Mutating a minibinder against an HTH hxlR-type protein

The binder covers a mostly helical surface on an HTH hxlR-type domain-containing protein from Ktedonobacterales. Leucines, methionines and a tryptophan make this patch largely hydrophobic, while an arginine adds a positive charge.

Target sequence: MLELIADKWTALIFALLERQPTRFNELQRAIDGISHKVLTQTLRNLEQRGIVQRKITPTNPPAVEYSLSPLGITLIPLMAMLRQWAEEHMEEVEQARLVYGEKEEKIYG

Starting binder, 93 residues: SNRERGKRAQREAIAAIEEVIEETEELIEEAEAAGDKKSEKWLKKMLKNLKKLLKFVENQPAGTFSEGVRDFIMEVLDKIKIFLGHTAAALRQ

The binder meets the target with helices 2 and 3. All structures and binding changes here come from computation, and none is measured. Each design adds one mutation to the running best, initially the starting binder, and only improvements are carried forward.

1. Binder H86, in helix 3, rests on target W85. Claim: H86F makes a better binder than the running best. Agree or disagree? Result: Disagree; predicted binding is about equal. Phenylalanine also lies against target W85, suggesting that either ring serves.

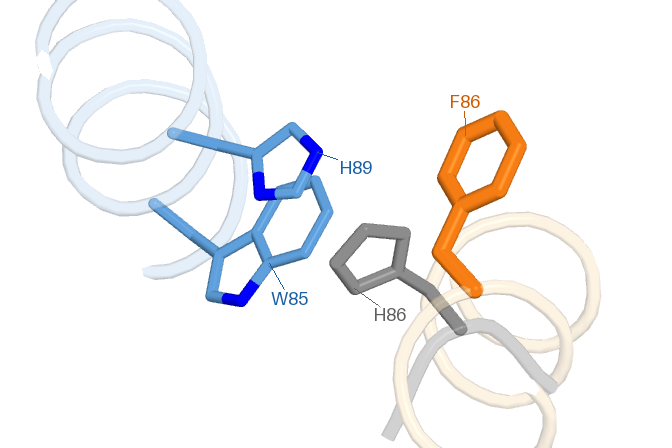
H86F beside target W85 and H89, with the old side chain gray, the new one orange and target residues blue. Only one of the repeated predictions is pictured each time, with dashes for its possible hydrogen bonds; the text goes by what most predictions agree on, which may be fewer bonds.

2. Binder F83, in helix 3, contacts target L82 and W85. Does F83V undermine what the running best does well? Result: No, predicted binding improves, and F83V is carried forward. Valine keeps both partners, while binder M46 gains target L78 and binder I82 gains target L4. A smaller side chain may let the helices settle more comfortably.

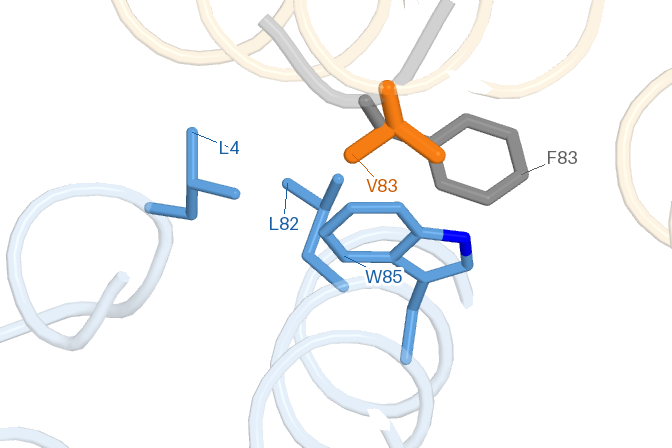
F83V with target L4, L82 and W85.

3. Binder L53, in helix 2, sits against target T74, L75 and L78. Is the L53F variant a weaker or stronger partner? Result: Apparently neither, as modelled. The ring keeps those neighbors and adds target L71, so the site seems to accept extra hydrophobic bulk without rewarding it.

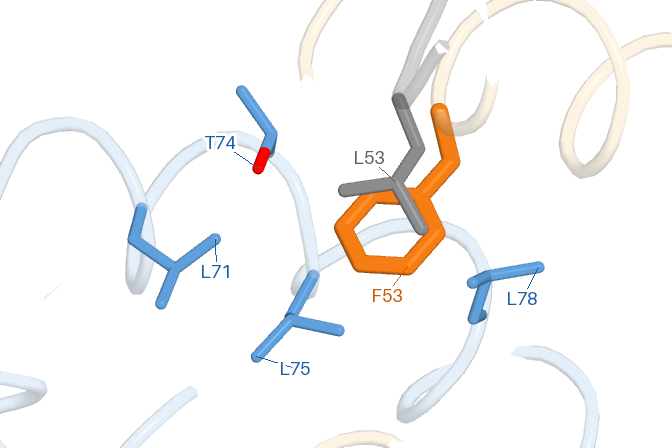
L53F with target L71, T74, L75 and L78.

4. Binder E75, in helix 3, forms a salt bridge with target R49. Is the E75S variant going to bind worse? Result: No, it is predicted to bind about equally. Serine makes no lasting contact. The bridge may be worth little, as is common where water competes for the charges.

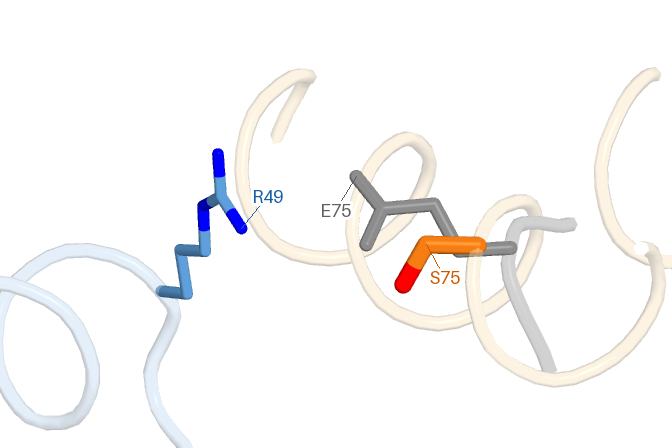
E75S with target R49.

5. Binder K79, in helix 3, lies along target L4 and L82. Does K79L disrupt association? Result: No, computed association is essentially unaffected. Leucine touches target M1, L2, I5 and L82, but contacts elsewhere disappear, including binder N49 with target P77. The gains and losses may cancel.

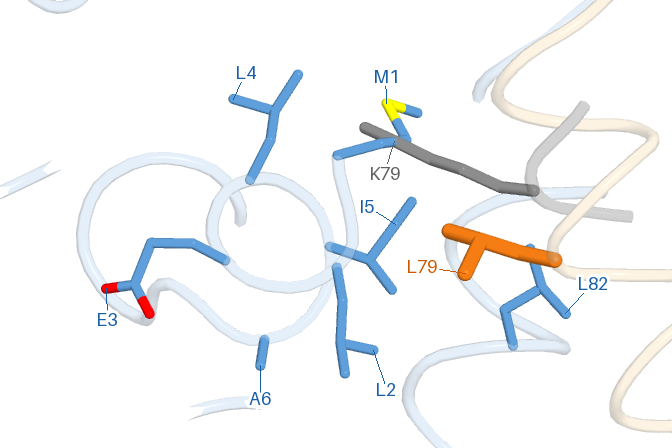
K79L with target M1 through A6 and L82.

6. Binder F72, in helix 3, nestles among target R49, I51, L75 and M79. How does F72L fare against the running best? Result: It fares about equally in the prediction. Leucine trades target M79 for L4 and keeps the rest, so an aromatic ring appears dispensable in this design.

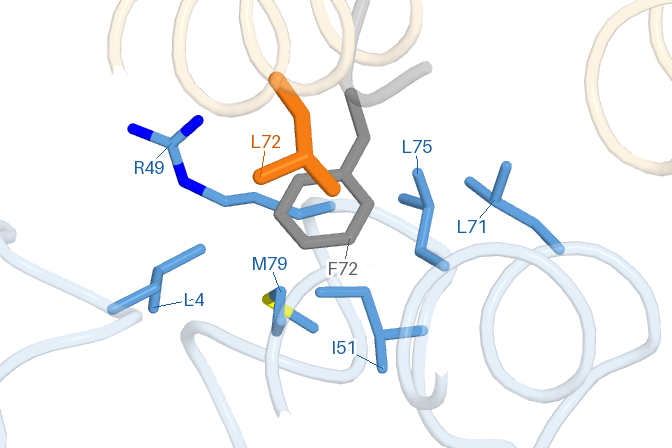
F72L with target L4, R49, I51, L75 and M79.

7. Binder K79 still touches target L4 and L82. Claim: K79M makes a better binder. Agree or disagree? Result: Disagree; expected binding is about the same. Methionine has the same partners. With leucine also tolerated, lysine's charge seems unimportant here.

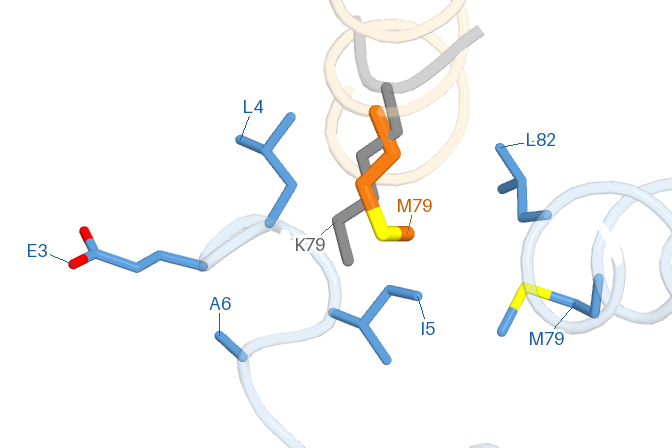
K79M with target E3 through A6, M79 and L82.

8. Binder K45, in helix 2, leans on target M81. Does K45D undermine the running best? Result: No, it is predicted to keep pace. Aspartate still touches target M81, an uncharged partner that is probably indifferent to the charge reversal.

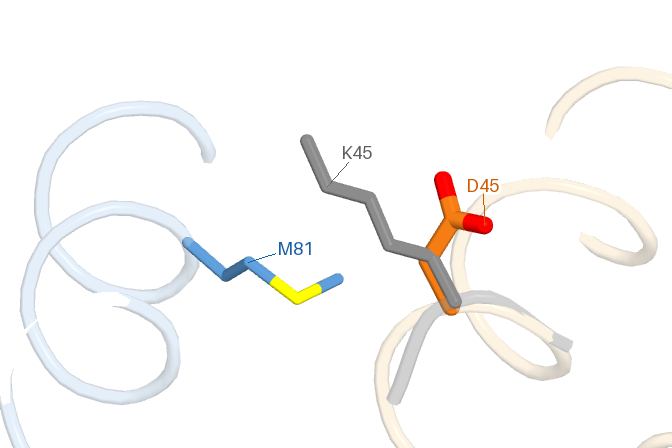
K45D with target M81.

9. Binder I73, in helix 3, contacts target L71. Is the I73L variant a weaker or stronger partner? Result: Neither, by the prediction. Leucine meets target L75 instead, apparently exchanging one hydrophobic contact for a comparable one.

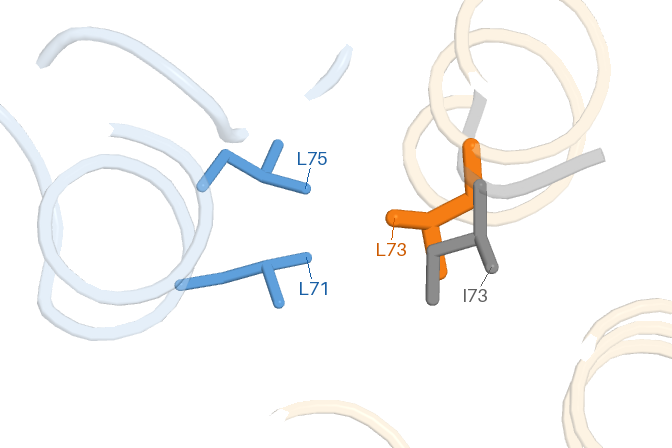
I73L with target L71 and L75.

10. Binder L53 lies against target T74, L75 and L78. Is the L53R variant going to bind worse? Result: Yes, predicted binding is worse. Arginine hydrogen-bonds to target T74, including its backbone, and keeps target L78 but loses L75. Binder N49 also leaves target P77 and L78, though new contacts form along helix 3. Since leucine and phenylalanine both fit, the likely cost is placing a charge among the target's leucines.

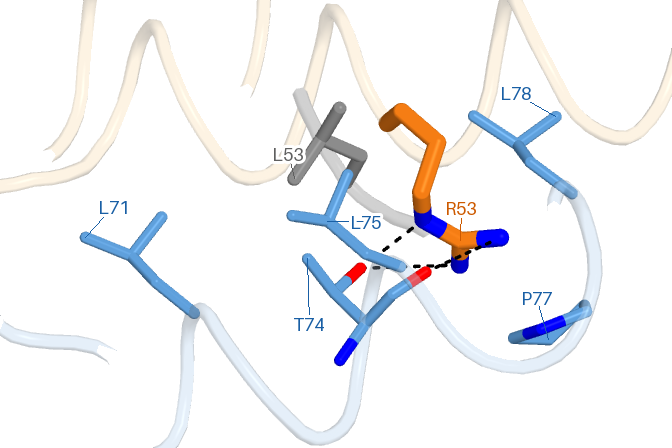
L53R with target L71, T74, L75, P77 and L78.

11. Binder F72 contacts target R49, I51, L75 and M79. Does F72D disrupt association? Result: No, modelled association is about unchanged. Aspartate touches target M1 and takes over the salt bridge to target R49 from binder E75. This pairing, along with rearranged contacts nearby, may offset the loss of the ring.

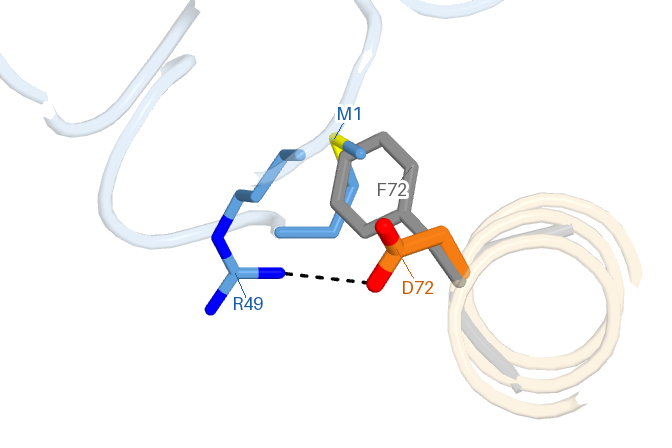
F72D with target M1 and R49, the old binder overlaid on the new pose.

12. Binder F56, in helix 2, covers target P70, L71 and T74. How does F56Y fare? Result: About equally, as computed. Tyrosine keeps target P70 and L71 but loses T74. The ring they share probably does the useful work.

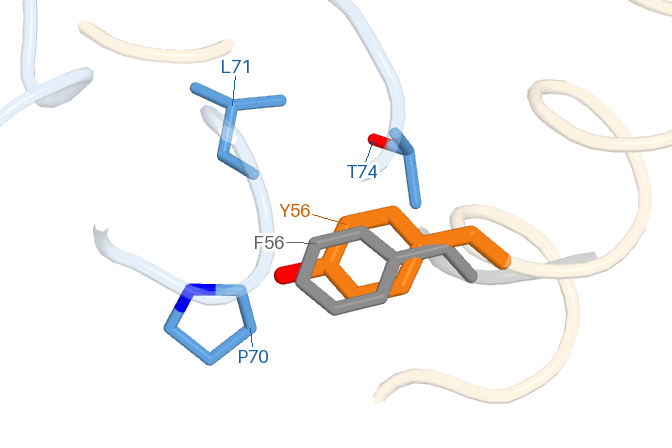
F56Y with target P70, L71 and T74.

13. Binder T24, in helix 1, has no persistent contact with the target. Claim: T24V makes a better binder. Agree or disagree? Result: Disagree; predicted binding stays about level. Valine likewise lies away from the interface, which is probably why it matters little.

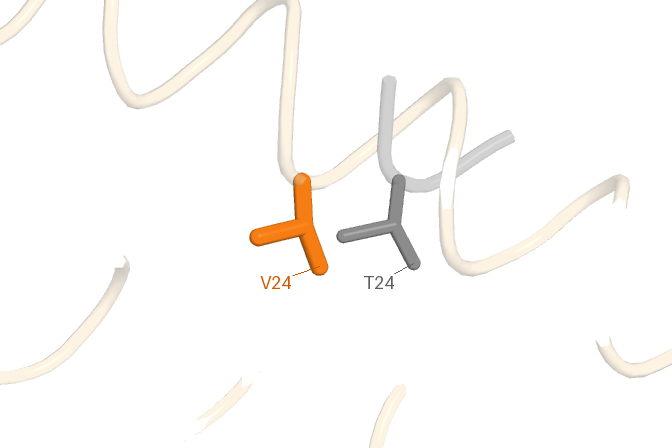
T24V, with no target residue near enough to draw.

14. Binder V83 touches target L82 and W85. Does V83I undermine what the running best does well? Result: No, it is predicted to build on it, and V83I is carried forward. Isoleucine keeps both partners and reaches target L4, while binder F72 gains target T10. A branched aliphatic side chain seems to fit better than the original ring, with isoleucine adding reach that valine lacks.

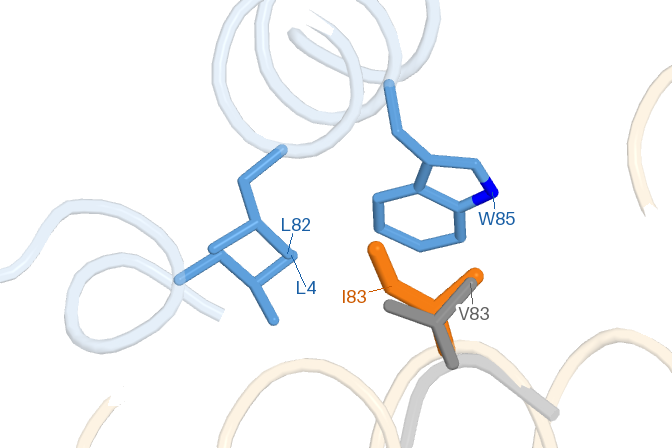
V83I with target L4, L82 and W85.

15. Binder N49, in helix 2, rests on target P77 and L78. Is the N49F variant a weaker or stronger partner? Result: Weaker, the prediction indicates. Phenylalanine adds target M81, but binder F72 loses target T10 and F14. Bulk on helix 2 may shift the binder enough to loosen the fit of helix 3.

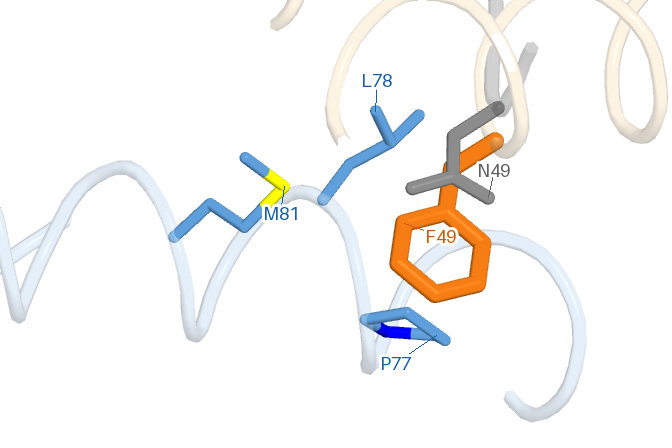
N49F with target P77, L78 and M81.

16. Binder F72 now sits among target T10, F14, L46, R49, I51 and L75. Is the F72H variant going to bind worse? Result: Yes, it is predicted to bind far worse. Histidine retains only target R49 and I51. It may be too polar to pack like phenylalanine or leucine, and it lacks aspartate's negative charge for pairing with target R49. Leucine and aspartate were tested alongside binder V83, however, so the site may also be more demanding with I83 present.

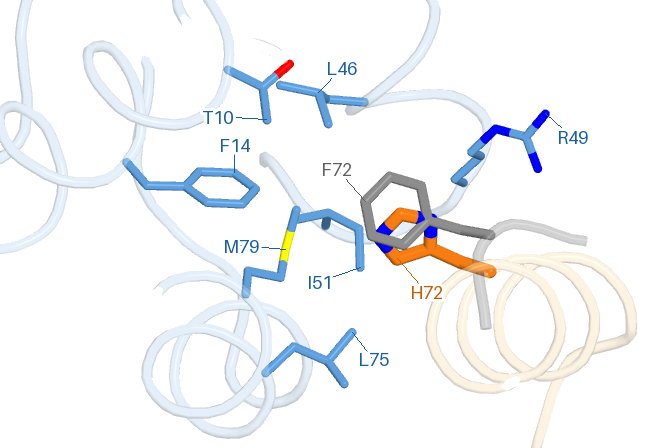
F72H with target T10, F14, L46, R49, I51 and L75.

17. Binder V69, in helix 3, contacts target L71. Does V69S disrupt association? Result: No, predicted association is promoted, and V69S is kept. Serine gives up target L71 and hydrogen-bonds to the backbone of target R49 through both its own backbone and its side chain. Its small size and hydroxyl probably allow a close polar fit.

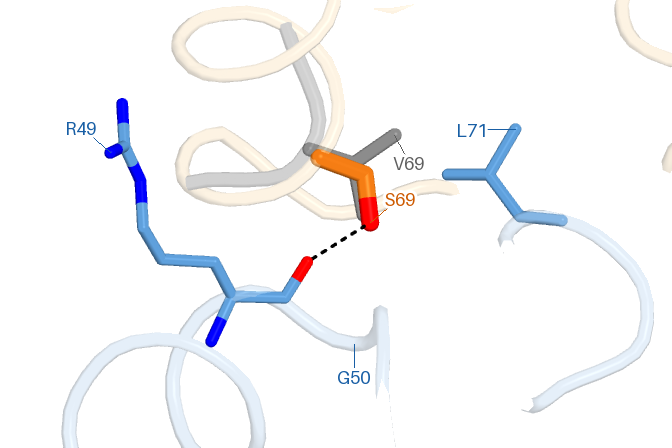
V69S with target R49, G50 and L71.

The best design overall is design 17, which differs from the start by V69S and F83I and is predicted to bind far better.

Final sequence: SNRERGKRAQREAIAAIEEVIEETEELIEEAEAAGDKKSEKWLKKMLKNLKKLLKFVENQPAGTFSEGSRDFIMEVLDKIKIILGHTAAALRQ

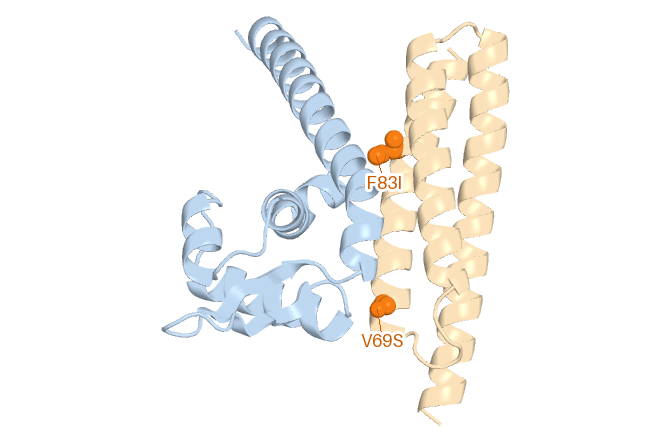
The final complex, with the target pale blue, the binder pale orange and side chains that differ from the start as orange spheres.

The predictions favor a largely hydrophobic face built from two binder helices. On helix 2, binder W42, M46, L50, L53 and F56 cover the target helix running from P70 to W85. Binder position 53 accepts leucine or phenylalanine, and 56 accepts phenylalanine or tyrosine. On helix 3, position 83 does best with isoleucine against target L4, L82 and W85, and position 69 prefers serine to valine, bonding to the backbone of target R49. Phenylalanine at binder 72 fills the site lined by target F14, L46, I51 and L75, although leucine and aspartate keep pace in an earlier setting.

Binder positions 45, 73, 75, 79 and 86 tolerate the mutations tried, with no clear gain. The predictions argue against arginine at binder 53, a bulky ring at 49 and histidine at 72. They also favor checking the whole interface after each mutation, because a contact gained on one helix can come with losses on the other.